Mutations in an antibody Fv designed against FeoA

An aspartate on a helix of FeoA, an iron transport protein from Bacillales, was the most distinctive residue of the site, lying where the heavy and light chains of the starting Fv met the target. Beside it were a phenylalanine, arginines of the same helix and a strand bearing hydrophobic side chains. All structures and binding outcomes here were computed predictions, and none was measured.

Target sequence: MILTDIHAGQKARITNTNMMSELVQRRLLDFGIMEGTLIKIKRILPLGGPIAIEAEGQLIGIRRCDAKMMRVEIV

Starting design: VH: QVQLVQSGAEVKKPGASVKVSCKASGYDFRWGLMHWVRQAPGQGLEWMGYINPVLRNTKYNEKFRGKATMTSDTSASTAYMELSSLRSDDTAVYYCARTLIDGPALDYWGQGTTVTVSS VL: DIVMTQSPSTLSASVGDRVTITCKASQDIENALAWYQQKPGKAPKLLISDADSLESGVPSRFSGSGSGTEFTLTISSLQPDDFATYFCQQYYKYPWTFGQGTKLEIK

Predicted structure:
């Protein structure tokens, strides 16, 4: 499933980032976010806004276009 | 109201070291990376590297590896950069600047710290 | 390292003029390009990210365009507050690199 399939308050594990742009993959890695990372969906901002996730003690926003390219599994 | 406040100007002799601080406010320090950028007098900007204040891992421009050491204190919302074995060509203004993962560029900058190395 | 080359190095213009500054990357950087404004004695200020996305609070007379290796910053009607040095910067690949700057001066 993809990150946009997950609801606020749910936890997931990132399973694949290969479909994301190289730039986005490098930025995620700079924040310690990669395949195997546990995330929690904090908020889904309205009007096509970003999805706020908590990972590695950090709150980060993921644009919807990038979130559609991130594969995850519910944990 | 994001604000990055750097420590004051420093005058040092060759061979000394200096530690510049950058205190963040108006956002959670853990939400971003802290970068350091150098500007020598009358010259352009050079990216020196970053620190992740949560994981405390760093990425250095190889030009500054061994010269600069980046650290952080998350409880004080403060990043540090130490310059060792100072030389006259280390004379510059040093900026801290942040990124967020969804902010693709250096969106907030400190006021700069002038480090002058003279004999 | 990706070399960012700006042209011109110095640009003289009058209030009301339309000015264009160019930035060329030594390899394809997609849209990973920012523009900064710096006034004497001040920190750089982010104007544009992702080549064409105007930062909040930046006047709409500023615009960016380009992708790949060639990028432009345009000021549609120059104001007194716009006389400064402008830098482009790539964030596609480490190390991040800046152009050498373009000084925009009053004619």
């Amino acid at each position: 499933m993809i990150l946009t399939d997950i609801h606020a308050g749910q936890k997931a594990r990132i399973t694949n980032t290969n479909m994301m742009s190289e730039l986005v993959q490098r930025r995620l890695l700079d924040f310690g976010i990669m395949e195997g990372t546990l995330i929690k969906i904090k908020r889904i901002l309205p009007l096509g806004g970003p999805i706020a996730i908590e990972a590695e003690g950090q709150l980060i926003g993921i644009r919807r276009c990038d979130a559609k390219m991130m594969r995850v599994e519910i944990v | 109201q994001v604000q990055l406040v750097q420590s004051g100007a420093e005058v040092k002799k060759p061979g000394a070291s200096v530690k510049v601080s950058c205190k963040a406010s108006g956002y959670d320090f853990r939400w971003g990376l802290m970068h350091w950028v150098r500007q020598a007098p009358g010259q352009g900007l050079e990216w020196m590297g970053y620190i992740n204040p949560v994981l405390r891992n760093t990425k250095y421009n190889e030009k500054f590896r061994g010269k600069a050491t980046m650290t952080s204190d998350t409880s004080a919302s403060t990043a540090y950069m130490e310059l060792s074995s100072l030389r006259s060509d280390d004379t510059a203004v040093y900026y801290c600047a942040r990124t967020l993962i969804d902010g693709p560029a250096l969106d907030y900058w400190g006021q700069g710290t002038t480090v002058t190395v003279s004999s | 390292d990706i070399v960012m080359t700006q042209s011109p190095s110095t640009l003289s213009a009058s209030v009301g003029d339309r000015v264009t500054i160019t930035c060329k990357a030594s390899q394809d950087i997609e849209n990973a390009l920012a523009w900064y404004q710096q006034k004497p004695g001040k920190a750089p200020k982010l104007l544009i990210s992702d080549a064409d996305s105007l930062e909040s609070g930046v006047p709409s007379r500023f615009s960016g365009s380009g992708s790949g290796t060639e990028f432009t910053l345009t000021i549609s009607s120059l104001q007194p507050d716009d006389f400064a040095t402008y830098f482009c910067q790539q964030y596609y690949k480490y190390p991040w690199t800046f152009g050498q700057g373009t000084k925009l001066e009053i004619k």

Residues are numbered sequentially along each chain, not by an antibody scheme. Binder residues are marked heavy or light, and all others belong to FeoA. At the start, heavy Y50, heavy N52 and light Y94 hydrogen-bonded to D30, while heavy W31, heavy L33 and heavy I101 together covered F31, L59 and I60. Each trial was made on the best design so far, the baseline, and compared with it.

In trial 1, light N31D in CDR-L1 was predicted to impair binding severely. The asparagine had made no consistent target contact, and the variant could not be placed reliably on FeoA, so the contacts did not explain the loss.

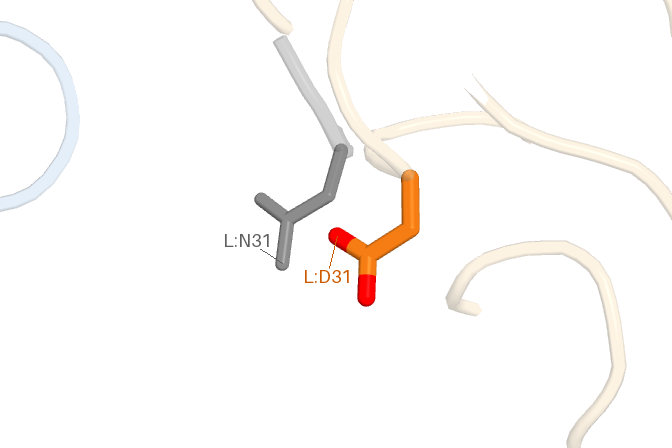
Light N31D, with the old side chain gray and the new one orange; target residues, blue in close-ups, were too distant to draw. Throughout, dashed lines are the polar contacts of just the one model drawn; the text goes by what most predictions agree on, which may be fewer bonds.

Trial 2, heavy T99D in CDR-H3, was predicted to improve binding and became the baseline. The threonine had only grazed F31, whereas the aspartate formed a salt bridge with R27. Pairing this helix arginine with a short acidic side chain probably accounted for the gain.

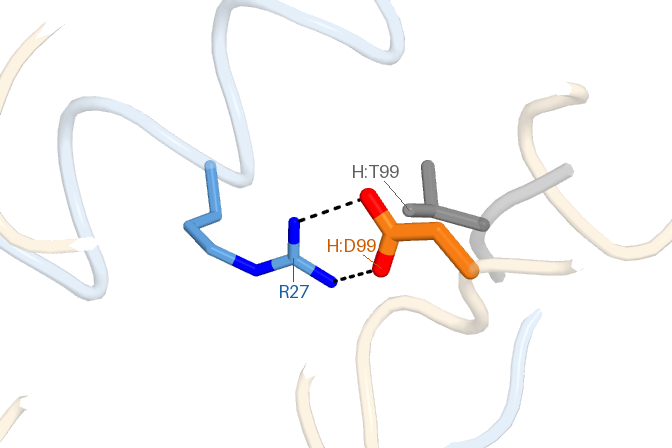
Heavy T99D beside target R27.

Heavy D99H and heavy I101E, combined in trial 3, were predicted to destabilize the complex. The histidine gave up the R27 salt bridge, and the glutamate sat against L28, F31 and I60, where the isoleucine had been. Losing an ion pair and placing a charge among nonpolar residues could each have been costly, but their effects were not separated.

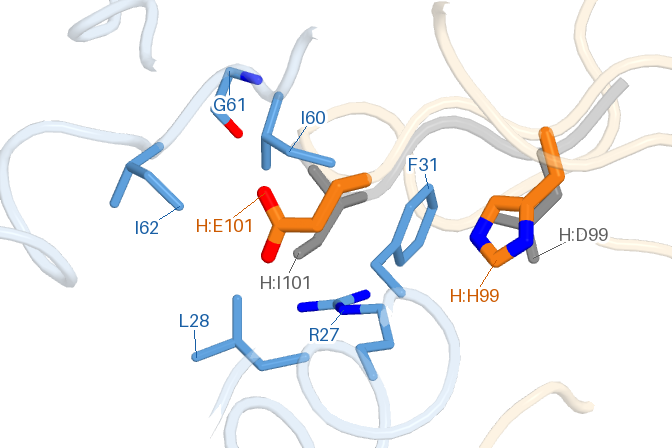
Heavy D99H and heavy I101E with target R27, L28, F31 and I60 to I62.

In trial 4, light W96Y in CDR-L3 was predicted to be harmful. The tyrosine replaced a marginal contact to R27 with a hydrogen bond to R26. However, heavy I101 lost contact with R27 and L28, and heavy W31 with G61, which may have outweighed the new bond.

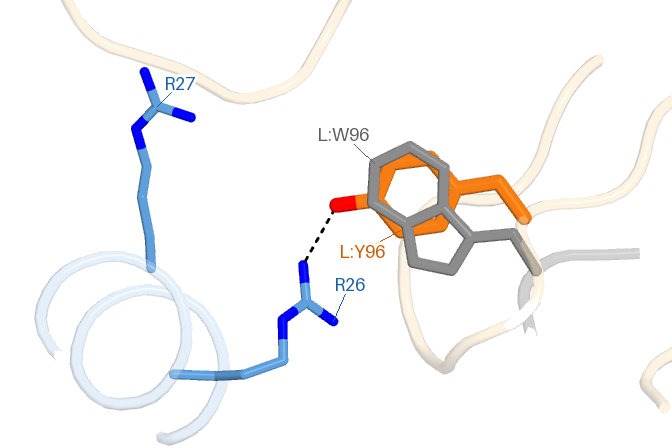
Light W96Y near target R26 and R27.

The light Y94G variant of trial 5 was predicted to bind far worse. The tyrosine had rested against D30 and hydrogen-bonded to it. Glycine has no side chain for either role, which plausibly explains why no dependable binding orientation emerged.

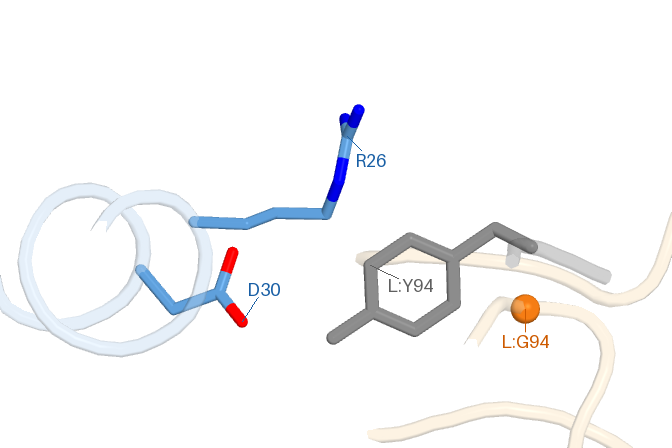
Light Y94G with target R26 and D30.

Heavy R30N in CDR-H1, trial 6, was predicted to be harmless but no better, and was not kept. The arginine had skimmed G57, Q58 and L59, while the asparagine hydrogen-bonded to the G57 backbone. Lost contact between light Y91 and L23 may have offset that bond.

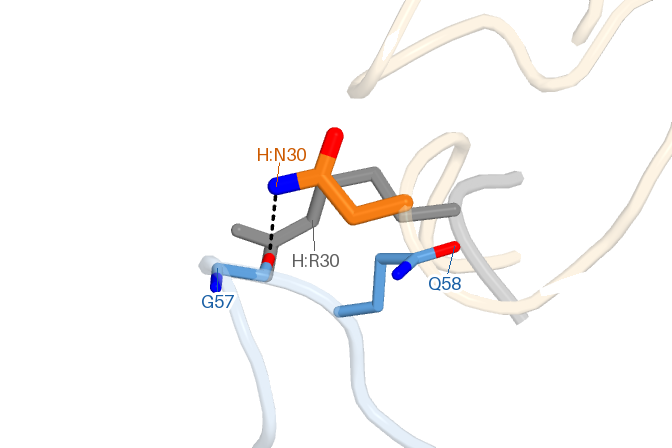
Heavy R30N next to target G57 and Q58.

Trial 7 paired heavy W31Y with heavy Y50L and was predicted to destabilize the complex greatly. The tryptophan had lain along L59, I60 and G61, and the original tyrosine had hydrogen-bonded to D30. The variant's placement was uncertain, and the smaller ring, the missing hydroxyl or both could have been responsible.

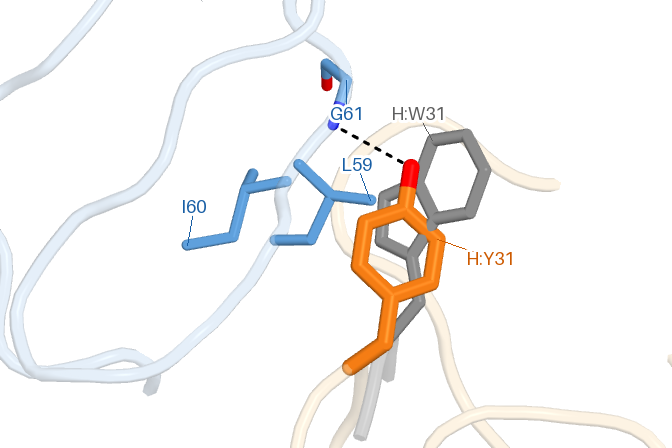
Heavy W31Y with target L59, I60 and G61.

In trial 8, heavy L55N in CDR-H2 left predicted binding about the same, and the baseline stood. Contact with Q58 became slight and a backbone hydrogen bond from heavy L100 to R27 disappeared, suggesting that neither was essential in this design.

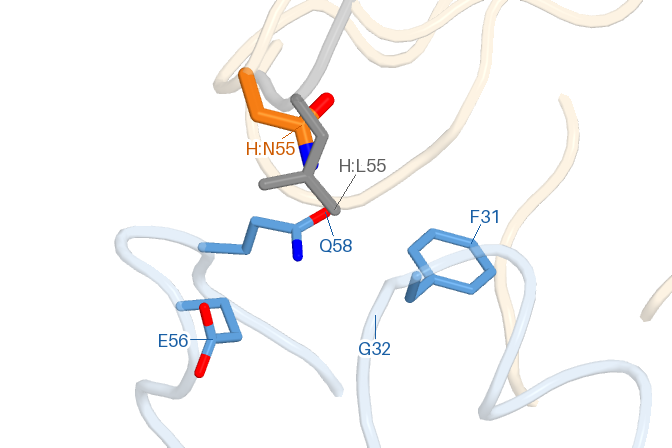
Heavy L55N among target F31, G32, E56 and Q58.

Heavy D99S, in trial 9, was predicted to impair binding sharply. A neutral serine cannot maintain the salt bridge to R27, and no reliable complex was obtained. The missing charge probably contributed, though it did not fully explain the result, since the starting design had adopted a defined pose with threonine here.

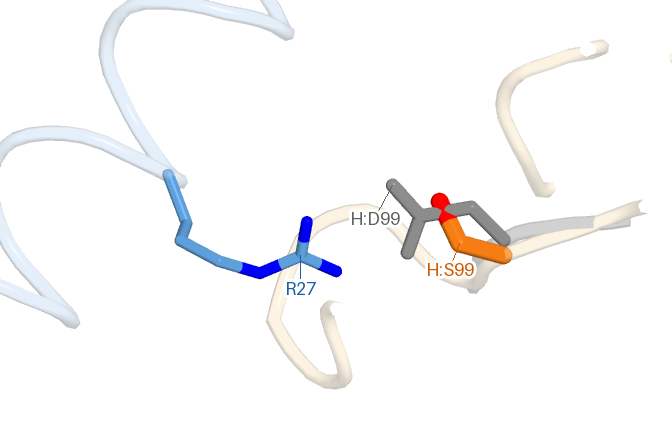
Heavy D99S near target R27, with the variant laid onto the earlier design's pose.

Trial 10, heavy L33W in CDR-H1, was predicted to be very harmful. The leucine had fitted against F31, whereas the tryptophan variant had no trustworthy placement. An indole ring may have been too bulky for this space.

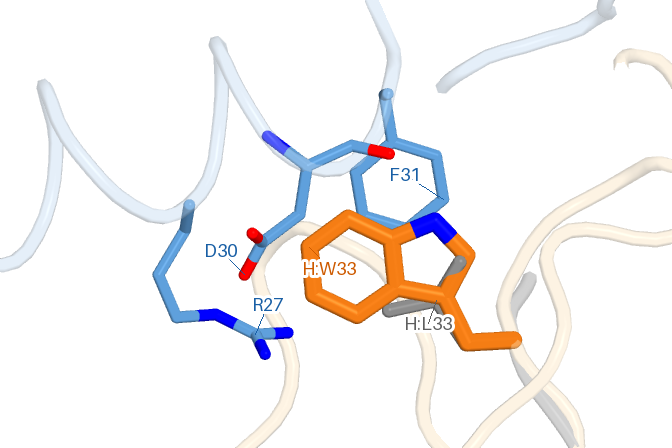
Heavy L33W with target R27, D30 and F31, the variant superimposed on the earlier design's pose.

With heavy R30L and heavy G32L in trial 11, the Fv was predicted to bind worse. The arginine had only brushed G57 to L59, and the glycine F31. The new contacts were uncertain, so the cause remained unclear, although replacing a glycine can restrict a loop's shape.

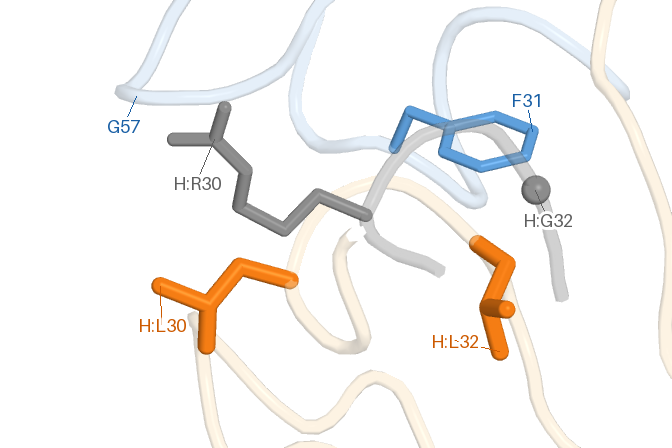
Heavy R30L and heavy G32L with target F31 and G57.

Trial 12 combined heavy N57R with heavy L100E and was predicted to stabilize the complex, so both were carried forward. The arginine reached the L29 backbone with a hydrogen bond, where the asparagine had scarcely met D30. The glutamate kept the leucine's backbone hydrogen bond to R27. Elsewhere, heavy R30 gained a salt bridge with E54 and a main-chain hydrogen bond with L59, and heavy D28 settled against L59, while heavy W31 lost G61 and heavy I101 lost R27 and L28. The benefit may have come from this closer engagement of the strand, but could not be assigned to either mutation.

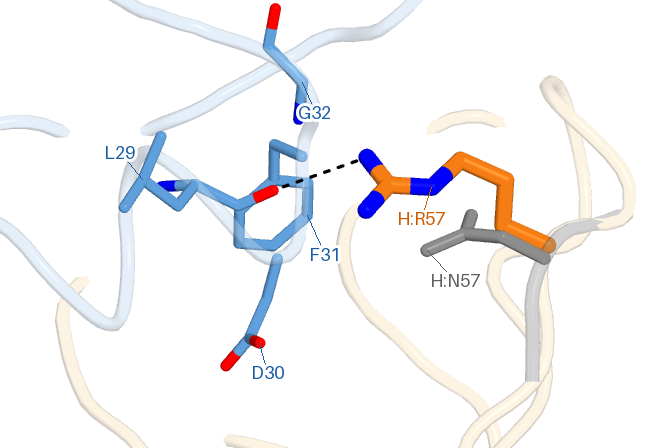
Heavy N57R beside target L29, D30, F31 and G32.

In trial 13, heavy D99W was predicted to impair binding. The tryptophan lay against R27 in place of the salt bridge, and backbone hydrogen bonds from heavy E100 to R27 and heavy I101 to G61 were lost. Heavy D102 gained a bond to the R63 backbone but approached the like-charged D66. Surface contact with R27 appeared a poor substitute for charge pairing.

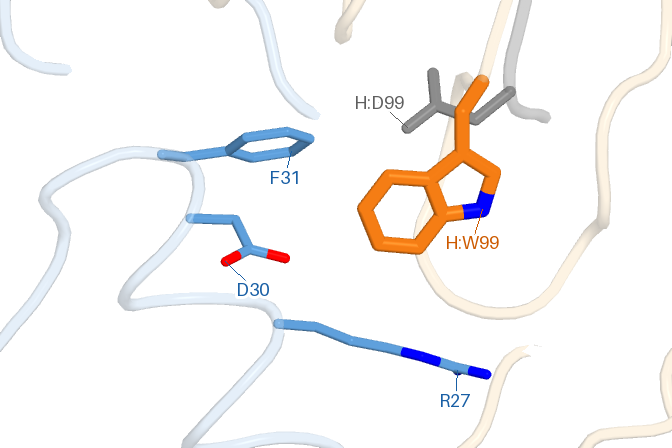
Heavy D99W with target R27, D30 and F31.

Heavy N52Q in CDR-H2, trial 14, was predicted to destabilize the complex markedly. Glutamine kept the hydrogen bond to Q58 but lost the one to the D30 backbone. The links of heavy D28 and heavy R30 to the strand also went, although heavy I101 gained contact with F31 and I60. The extra methylene probably disturbed a closely spaced polar arrangement.

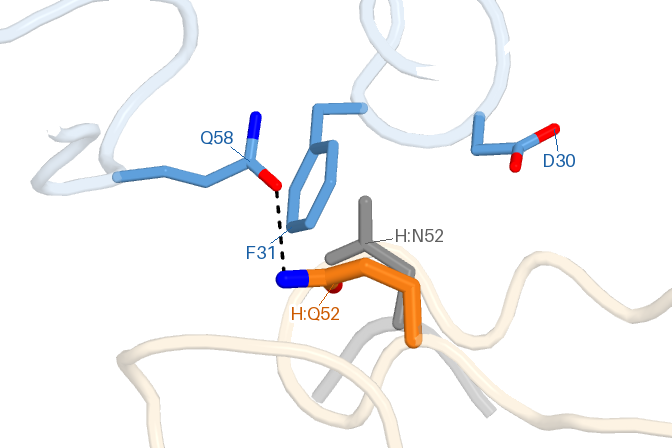
Heavy N52Q among target D30, F31 and Q58.

The trial 15 variant, heavy D102Y with heavy G103Q, was predicted to bind worse. The tyrosine stayed against P50 and G61 but lacked the aspartate's salt bridge to R63, and the glutamine lost the glycine's backbone hydrogen bond to R27. Neighbouring backbone bonds to R27 and G61 also disappeared, suggesting a shift in CDR-H3 that either mutation could have caused.

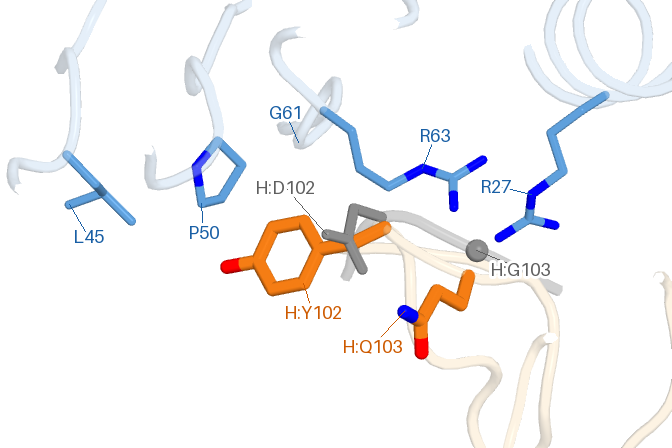
Heavy D102Y and heavy G103Q with target R27, L45, P50, G61 and R63.

In trial 16, heavy I101F was predicted to be helpful and entered the baseline. The isoleucine had been held by a main-chain hydrogen bond to G61. The phenylalanine nestled among V24, R27, L28, F31, I60 and I62, with its backbone bonded to R27, and heavy P104 also came against R27. Filling this largely hydrophobic groove between helix and strand apparently outweighed the losses, which included the salt bridge from heavy D102 to R63.

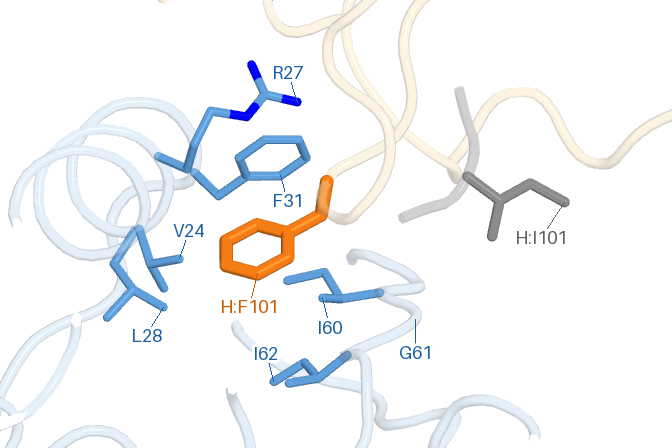
Heavy I101F among target V24, R27, L28, F31 and I60 to I62, with the old binder laid onto the new pose.

Trial 17, heavy P104A, was predicted to be harmful. The proline had leaned on R27, whereas the alanine made no lasting target contact. The ring may have supplied both that contact and stiffness in the loop.

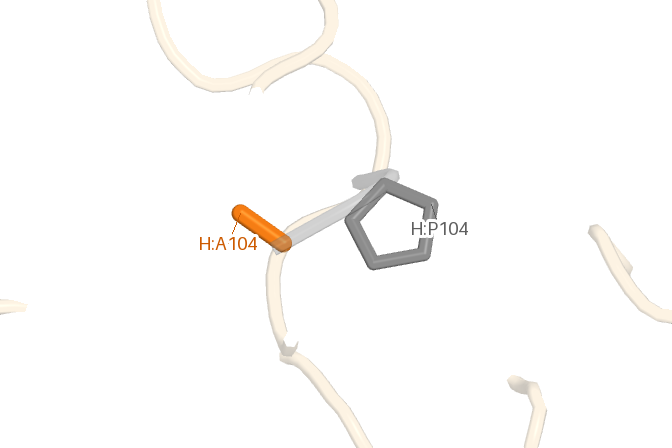
Heavy P104A, with the old binder laid onto the new pose and no target residue near enough to draw.

Light E30K and light W96Y, together in trial 18, were predicted to improve binding and were kept. The lysine made no persistent contact, but the mutation removed a negative charge from beside E22. The tyrosine, replacing a tryptophan that had grazed R27, lay against R26 and hydrogen-bonded to it, and light Y91 and light Y94 also gained contact with R26. Since light W96Y alone had been predicted to be harmful in trial 4, the gain may have reflected relief of repulsion, the altered heavy chain, or the two mutations acting together.

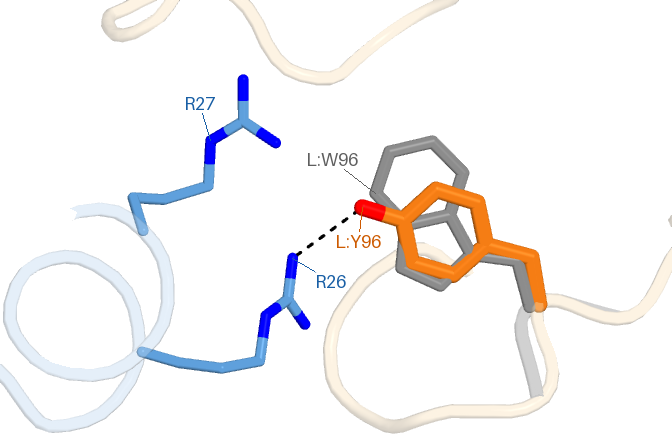
Light W96Y alongside target R26 and R27.

The design from trial 18 was the best overall. It carried heavy N57R, heavy T99D, heavy L100E, heavy I101F, light E30K and light W96Y, had a confidently modelled interface, and was predicted to bind far better than the starting Fv.

Final design: VH: QVQLVQSGAEVKKPGASVKVSCKASGYDFRWGLMHWVRQAPGQGLEWMGYINPVLRRTKYNEKFRGKATMTSDTSASTAYMELSSLRSDDTAVYYCARDEFDGPALDYWGQGTTVTVSS VL: DIVMTQSPSTLSASVGDRVTITCKASQDIKNALAWYQQKPGKAPKLLISDADSLESGVPSRFSGSGSGTEFTLTISSLQPDDFATYFCQQYYKYPYTFGQGTKLEIK

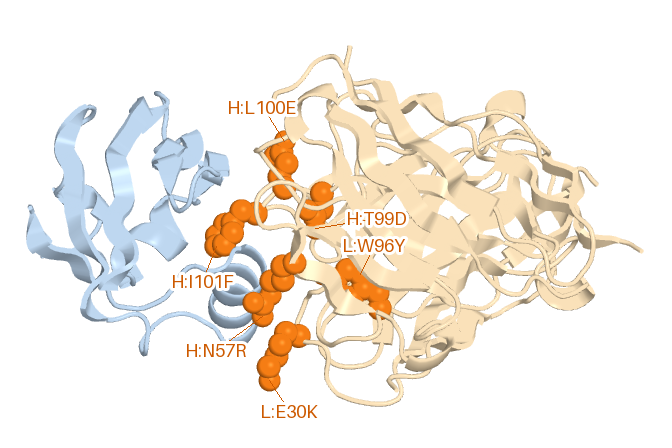
The whole final complex, with FeoA pale blue, the Fv pale orange and side chains that differ from the start as orange spheres.

Against this face of FeoA, the predictions favored an aspartate at heavy 99 to pair with R27, a phenylalanine at heavy 101 to fill the hydrophobic groove, and a proline at heavy 104 beside R27. Around D30 they favored well-placed hydrogen-bonding groups, namely asparagine at heavy 52 and tyrosine at light 94, along with a moderately sized leucine at heavy 33 against F31. Heavy Y50 on D30 and heavy W31 on the strand also seemed worth keeping, although they were only changed together. The best design further matched E54 with heavy R30, surrounded R26 with light-chain tyrosines and had no acid at light 30 near E22, all features that arose from paired mutations.

The predictions disfavored giving up the charge at heavy 99, lengthening heavy 52, enlarging heavy 33, removing the ring at light 94 and, for reasons the contacts did not show, placing an aspartate at light 31. Paired mutations also argued, less firmly, against a charge in the groove and against replacing the glycines at heavy 32 and heavy 103.